# Designing a nanobody against cytochrome b561

How does a binder grip a surface that is both oily and charged? At this largely helical site on cytochrome b561 from Pseudomonadaceae, phenylalanines and a valine lie among arginines, glutamates and aspartates. Covering the nonpolar groups is generally favorable, but every charge cut off from water in the process needs a new partner.

Target sequence: MIRFHGQAATHNAGLLIGRLCRHFHHKGSIETMEDGAQVRFDFGQCRMRAVAEHLLLDCQVADEPAGQRMRFVLEDHLLRFARHETLQLEWQAAPLEDDA

Starting nanobody (VHH): EVQLVESGGGLVQAGGSLRLSCAASGFSVSTKGMTWYRQAPGKEREWVAAITPSGSTNYADSVKGRFTISRDNSKNTVYLQMNSLKPEDTAVYYCNVPKDPFSSGGDDYWGQGTQVTVSS

Computed backbone of the complex, before any changes:
Amino acid sequence: MIRFHGQAATHNAGLLIGRLCRHFHHKGSIETMEDGAQVRFDFGQCRMRAVAEHLLLDCQVADEPAGQRMRFVLEDHLLRFARHETLQLEWQAAPLEDDA
Amino acid sequence: EVQLVESGGGLVQAGGSLRLSCAASGFSVSTKGMTWYRQAPGKEREWVAAITPSGSTNYADSVKGRFTISRDNSKNTVYLQMNSLKPEDTAVYYCNVPKDPFSSGGDDYWGQGTQVTVSS
Repeated sequence: MIRFHGQAATHNAGLLIGRLCRHFHHKGSIETMEDGAQVRFDFGQCRMRAVAEHLLLDCQVADEPAGQRMRFVLEDHLLRFARHETLQLEWQAAPLEDDA
Repeated sequence: EVQLVESGGGLVQAGGSLRLSCAASGFSVSTKGMTWYRQAPGKEREWVAAITPSGSTNYADSVKGRFTISRDNSKNTVYLQMNSLKPEDTAVYYCNVPKDPFSSGGDDYWGQGTQVTVSS
């Protein structure tokens, strides 16, 4: 079990989350929440939140290849959906925690 | 048509350095990201390092601090700088580009590989 975080400064976090959810609708299961959404793929899951002037991503995957797949998926779509702004998406490893 | 060509492999003594290149055609390395894998004889293919479309890098624990992935968008090429090489780094090194992350891994693009041999 590997956890990692992503963040980007943006005024449009809620809009970007909405676009991601619409696009991922046919690729995985979506659960919407007050502060964002959670997407579940076969290779992992990501909690997306709009907080202040940031888009926050909290990802959980089974192994390192799945983690790279998650990063590629999220970056590819976020960069394409944010055509009128330059997103600087920063990734950080998170401490391993129990999944209980 | 997508092609990936690895080069720069060879025989090197432990503690030495090599720089691998992965020249891409048919895709832009700046928009797709790239991953290096390696496979030693009789072992499963192992993830080594990746660079994302935004330029973020990540490494397997076994190579952290010794290997550096980078790219040159003007040459459409990704590099793997390998320092402080150890005999356990001996493997065929492959570069990989995901075609569609939602597809099975069998749809990825792979190069033919370049052999790295580290002697003690």

Residues are numbered sequentially along each chain, not by an antibody scheme, and all mutations are in the binder. Every structure and outcome here is a computed prediction, untested by experiment. Each candidate is built on and compared with the working design, the best one so far.

1. A50L enlarges a CDR2 alanine that rests against target Q68. The candidate underperforms in silico. It has no reliable modelled pose, so we can only suspect that leucine is too bulky for the space.

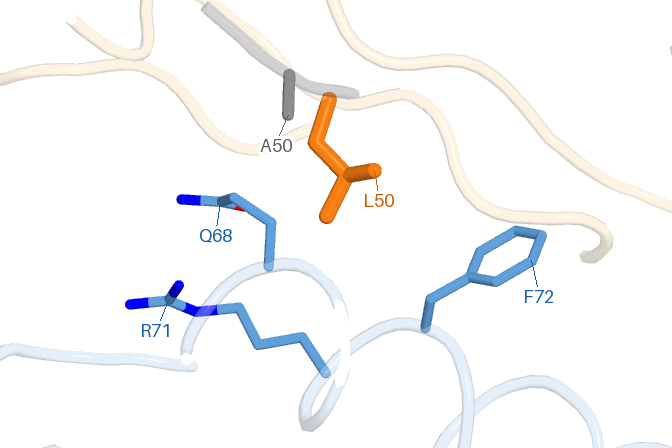
A50L beside target Q68, R71 and F72, with the old side chain gray, the new one orange and the target's residues blue. Here and below, any dashes link polar atoms that lie close in one sampled model; only those that persist from model to model count as bonds in the text.

2. T31S/F102Y changes a CDR1 threonine that grazes target D76 and a CDR3 phenylalanine nestled among target F24, K27, F41, V73 and H77. The pair is predicted to be tolerated, without a gain, and is not kept. Y102 hydrogen-bonds to target H23 and H77 but stops packing against the latter. S31 stays peripheral, and binder P98 gains contact with target R69.

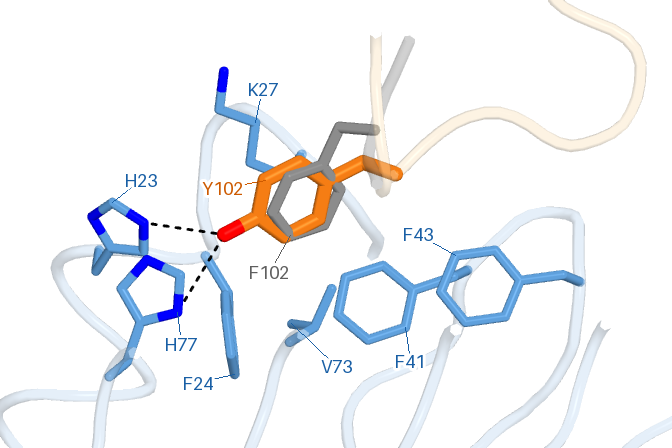
F102Y among target H23, F24, K27, F41, V73 and H77.

3. F102Y alone adds a hydroxyl to the ring in that same pocket. Predicted affinity holds about level, so F102 stays. Tyrosine retains the packing partners and hydrogen-bonds to target H23 and H77, bonds that may merely repay the cost of taking its hydroxyl out of water.

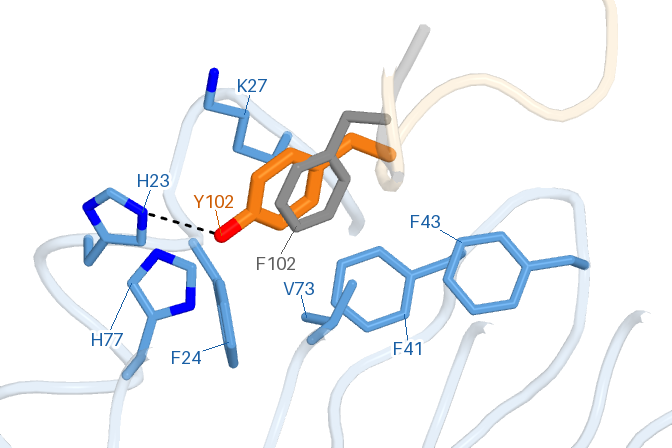
F102Y with target H23, F24, F41 and H77.

4. F102L replaces the ring lying against target F24 and F41 with a branched aliphatic chain. The result is a predicted loss. No dependable pose emerges, but leucine plausibly fills this aromatic pocket less well.

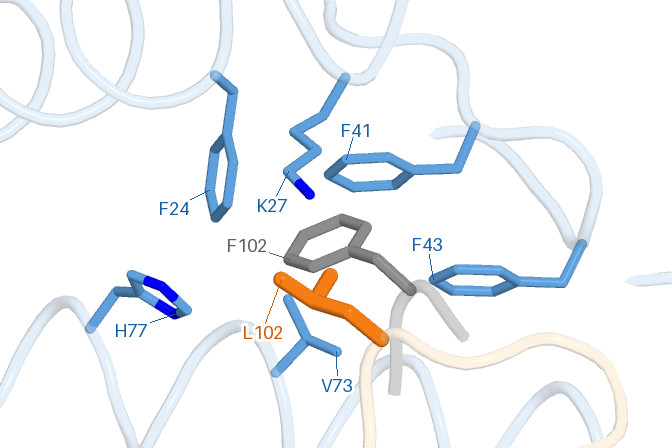
F102L amid target F24, K27, F41, V73 and H77.

5. P53D/S56R puts charges into CDR2, where the proline leans on target E75 and the serine skims target E75, L89 and W91. Predicted affinity falls sharply. The binder cannot be placed with confidence. Aspartate may repel target E75, or the loop may miss its rigid proline, though the arginine could also be responsible.

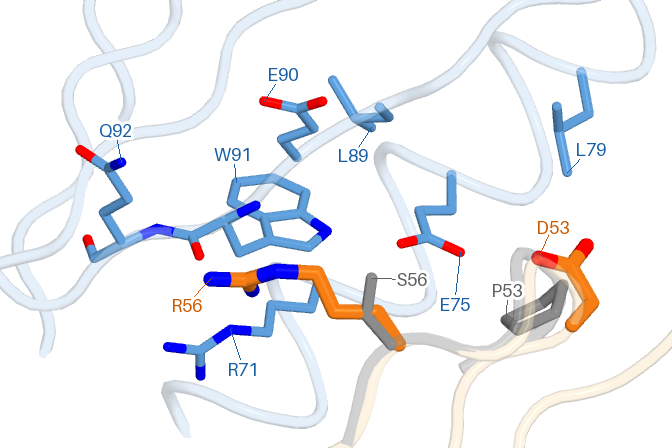
P53D/S56R laid onto the earlier design's pose, near target R71, E75, L89 and W91.

6. P53H changes only the proline that touches target E75. This candidate is inferior by the score. Its contacts are uncertain, but both replacements so far are consistent with proline helping to hold CDR2 in shape.

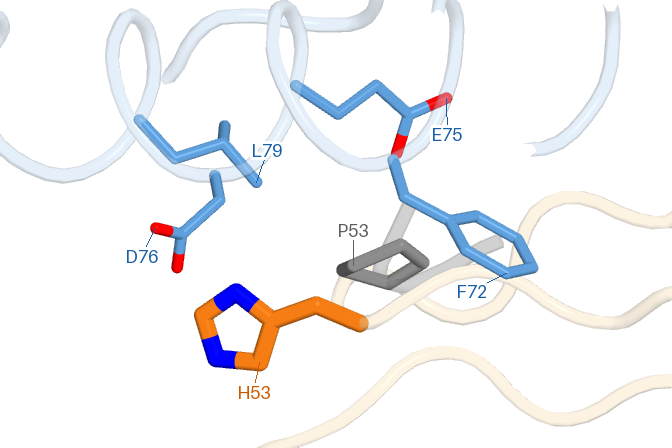
P53H near target F72, E75, D76 and L79.

7. S103R lengthens a CDR3 residue that only brushes target R69. It outperforms the starting sequence in silico and becomes the working design. The R103 backbone hydrogen-bonds to target R69, while binder S104 gains hydrogen bonds to target D42 and binder N58 bonds to target Q68. Since these involve backbone or other residues, the benefit may come from a better-seated binder.

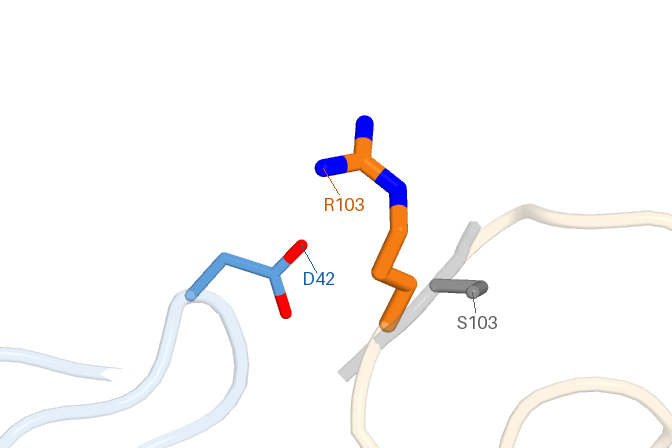
S103R and target D42, with the old binder laid onto the new pose.

8. G33Y puts a large ring on a CDR1 glycine in faint contact with target F72. The mutation is predicted to be damaging. There is no trustworthy pose to inspect, although crowding against the target helix is a reasonable guess.

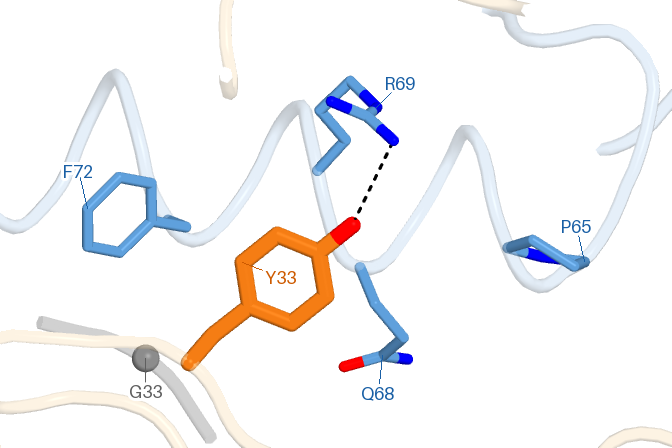
G33Y beside target P65, Q68, R69 and F72.

9. N58Q extends a CDR2 amide that touches and hydrogen-bonds to target Q68. Predicted affinity rises, and Q58 joins R103 in the working design. Glutamine gives up the hydrogen bond but lies against both target Q68 and R71, suggesting that reach matters more here than that bond.

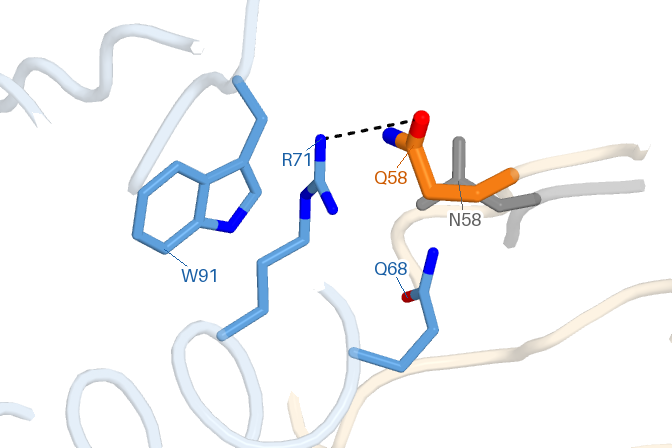
N58Q with target Q68, R71 and W91.

10. R103D reverses the charge of the CDR3 residue whose backbone bonds to target R69. It underperforms in silico. D103 merely grazes target K27, and the links from binder D100 to target R69 and binder S104 to target D42 disappear. Binder K32 gains a salt bridge to target D76, and D100 bonds to target H77 but also approaches the like-charged D76. The loop appears to have shifted unfavorably.

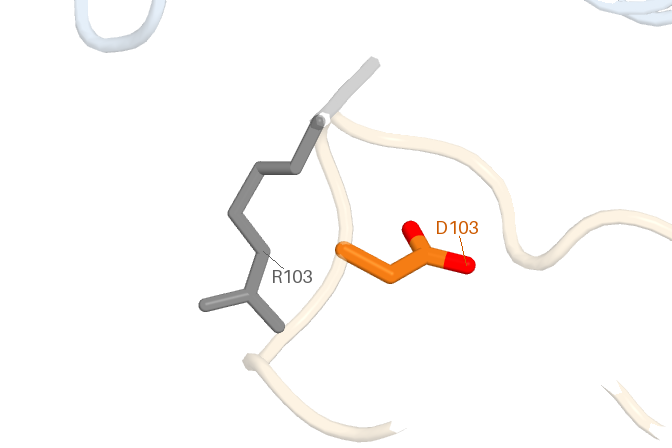
R103D with the old binder laid onto the new pose and no target residue close enough to draw.

11. F102W enlarges the CDR3 ring held by target F24, K27, F41, V73 and H77. Predicted affinity falls. Tryptophan keeps those partners and adds target H23, but binder S104 loses its hydrogen bonds to target D42. Fitting the larger ring may displace the neighboring stretch of loop.

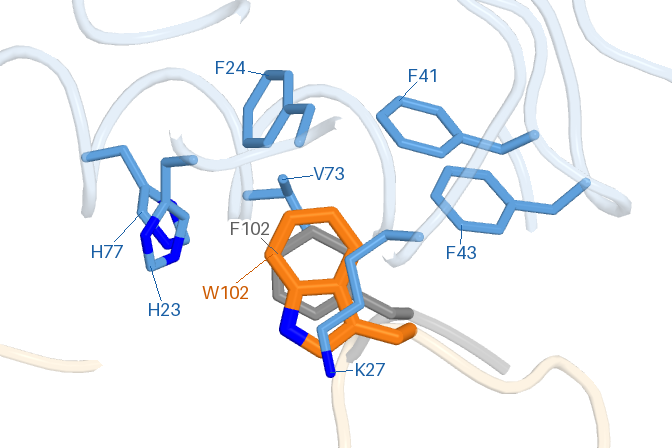
F102W among target H23, F24, K27, F41, V73 and H77.

12. G33N/T35S alters two CDR1 residues that lightly touch target F72. Together they bring a predicted loss. N33 meets target Q68 and F72 and bonds to the Q68 backbone, and binder P101 also reaches F72. However, S35 has no steady contact, and binder T52 loses its packing against target R71, F72 and E75. The new contacts may come at CDR2's expense, though neither mutation can be singled out.

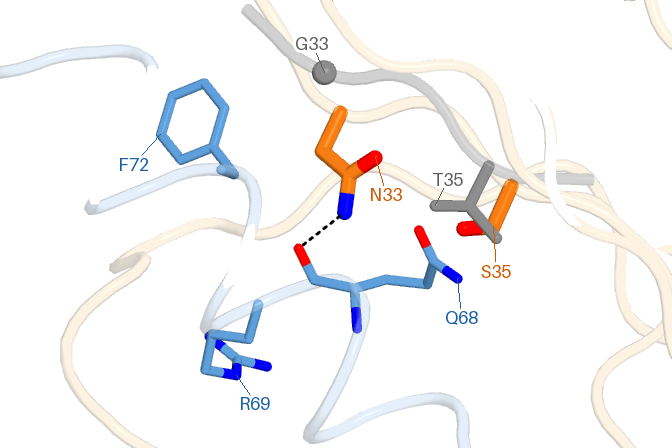
G33N/T35S near target Q68, R69 and F72.

13. Q58T/S104P shortens the CDR2 glutamine lying against target Q68 and R71, and replaces the CDR3 serine that bonds to target D42 and touches target F43. The pair is inferior by the score. T58 scarcely reaches R71. P104 contacts target F43 and R69 but has neither a hydroxyl nor a backbone NH to offer D42. Either change could explain the result.

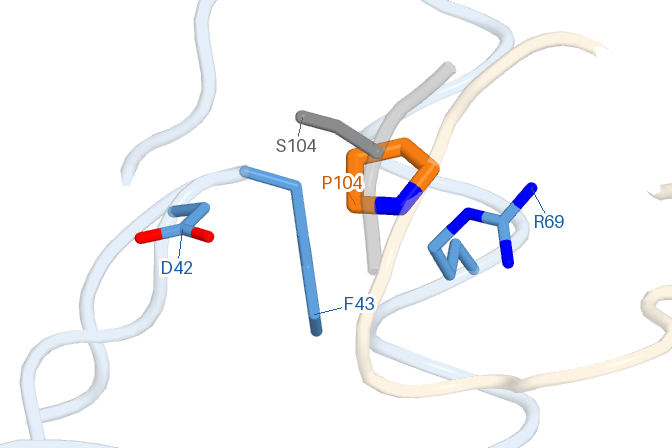
S104P beside target D42, F43 and R69.

14. T52D replaces a CDR2 threonine that sits against target R71, F72 and E75 and hydrogen-bonds to the last. The predicted loss is large. No pose is well supported, but trading a hydrogen-bond donor for a negative charge beside a glutamate probably creates repulsion.

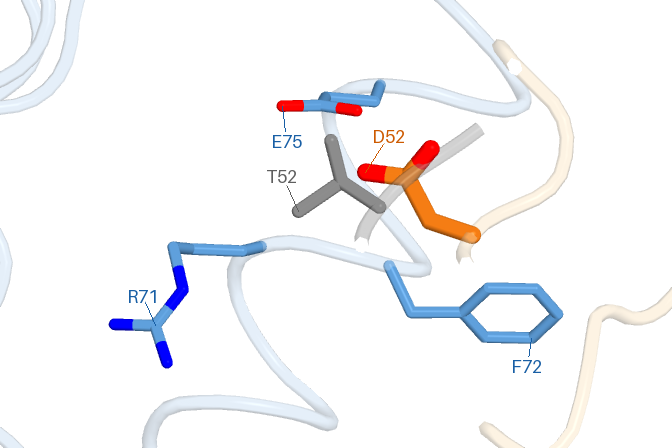
T52D with target R71, F72 and E75.

15. F102M offers a flexible chain in place of the CDR3 ring that spans the pocket from target F24 to H77. It underperforms in silico. Methionine retains the other pocket contacts but loses H77. Taken with leucine, tyrosine and tryptophan, this suggests that a single six-membered aromatic ring fits best.

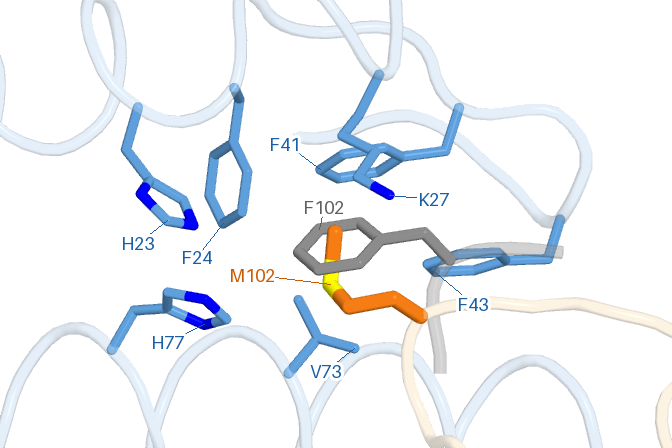
F102M amid target F24, K27, F41, V73 and H77.

16. G33K/D100W adds bulk at the CDR1 glycine near target F72 and at the CDR3 aspartate whose backbone bonds to target R69. The combination is predicted to be severely damaging. With the pose unresolved, crowding at binder position 33 and distortion of CDR3 both remain possible.

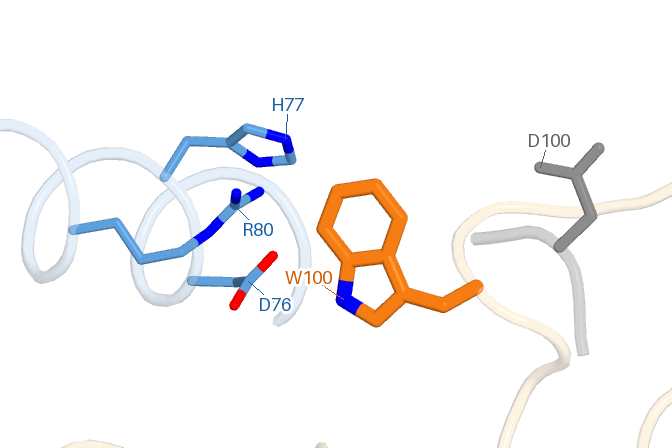
D100W laid onto the earlier design's pose, near target D76, H77 and R80.

17. S54G/P98H changes a CDR2 serine that bonds to target E75 through both side chain and backbone, and a CDR3 proline resting on target F72. The pair is predicted to be advantageous, and both enter the working design. G54 keeps the backbone bond, and H98 contacts target R69 as well as F72. Binder P53 reaches target D76 and the binder P101 backbone bonds to R69, although binder D108 loses its salt bridge to that arginine. Both loops may settle more snugly, but the credit cannot be divided between the mutations.

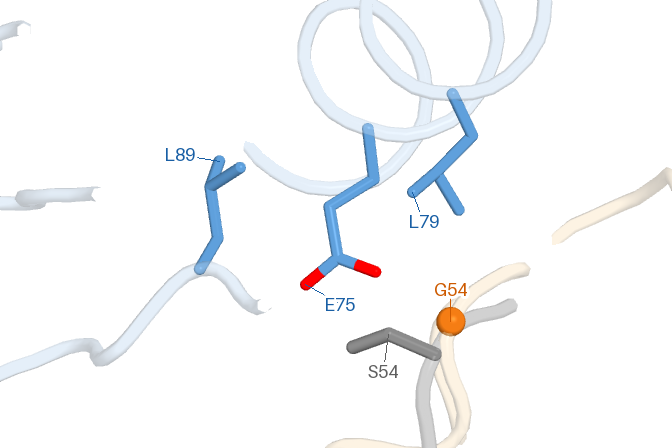
S54G near target E75, L79 and L89.

18. T35V swaps a hydroxyl for a methyl on the CDR1 threonine that skims target F72. Predicted affinity falls steeply. Valine presses against target Q68 and F72, while binder A50 loses Q68 and binder T52 loses its hold on target E75. Binder T52 and G54 now engage target D76, and binder Q58 bonds to the target R71 backbone. A nearly size-neutral change seems to pull CDR2 out of register.

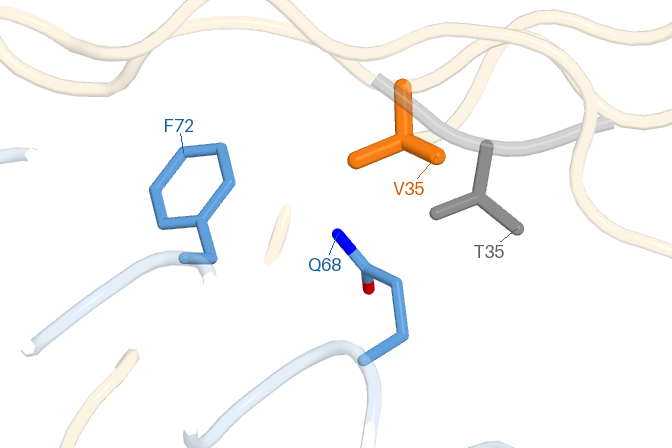
T35V beside target Q68 and F72.

19. D100T removes the charge from the CDR3 residue whose backbone bonds to target R69. This candidate is far inferior by the score. It yields no credible pose, and a backbone contact alone does not explain the sensitivity. Aspartate may support a loop shape that threonine cannot.

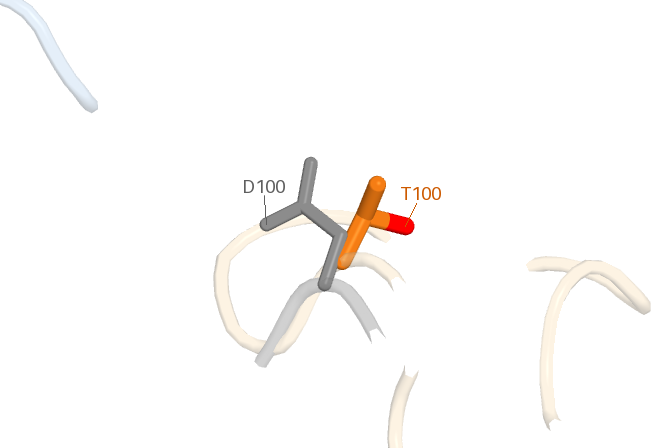
D100T, with no target residue close enough to draw.

The best design overall is candidate 17, which carries S54G/N58Q/P98H/S103R. It far outperforms the starting nanobody in silico, and its interface is predicted with moderate confidence.

Final sequence: EVQLVESGGGLVQAGGSLRLSCAASGFSVSTKGMTWYRQAPGKEREWVAAITPGGSTQYADSVKGRFTISRDNSKNTVYLQMNSLKPEDTAVYYCNVHKDPFRSGGDDYWGQGTQVTVSS

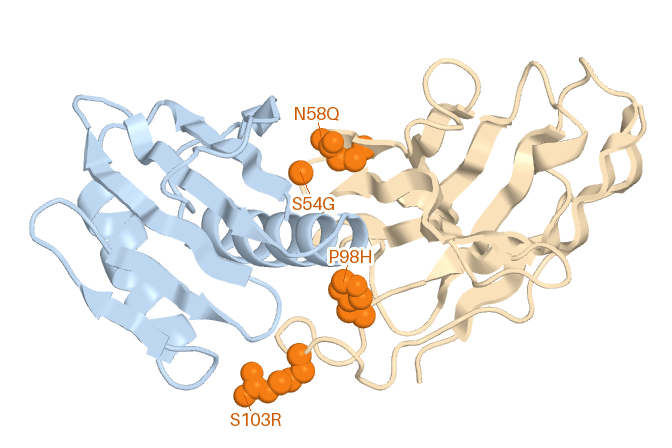
The final complex, with the target pale blue, the binder pale orange and side chains that differ from the start as orange spheres.

The predictions favor a binder whose CDR3 places a single aromatic ring, phenylalanine or tyrosine at 102, among target F24, K27, F41, V73 and H77. Around it they favor a polar network: the backbones of binder D100, P101 and R103 bond to target R69, the R103 side chain reaches the target K27 backbone, and binder S104 bonds to target D42. Along the target helix, they favor a neutral donor at binder position 52 for target E75, proline at 53, and glutamine at 58 to span target Q68 and R71. Binder G54 and H98 are supported only as a pair.

The same predictions argue against bulk at binder positions 33 and 50, acids at 52 and 103, aliphatic chains or tryptophan at 102, and valine at 35 or threonine at 100. A new contact is of little value in these models when it costs the binder its hold on target E75, R69 or D42.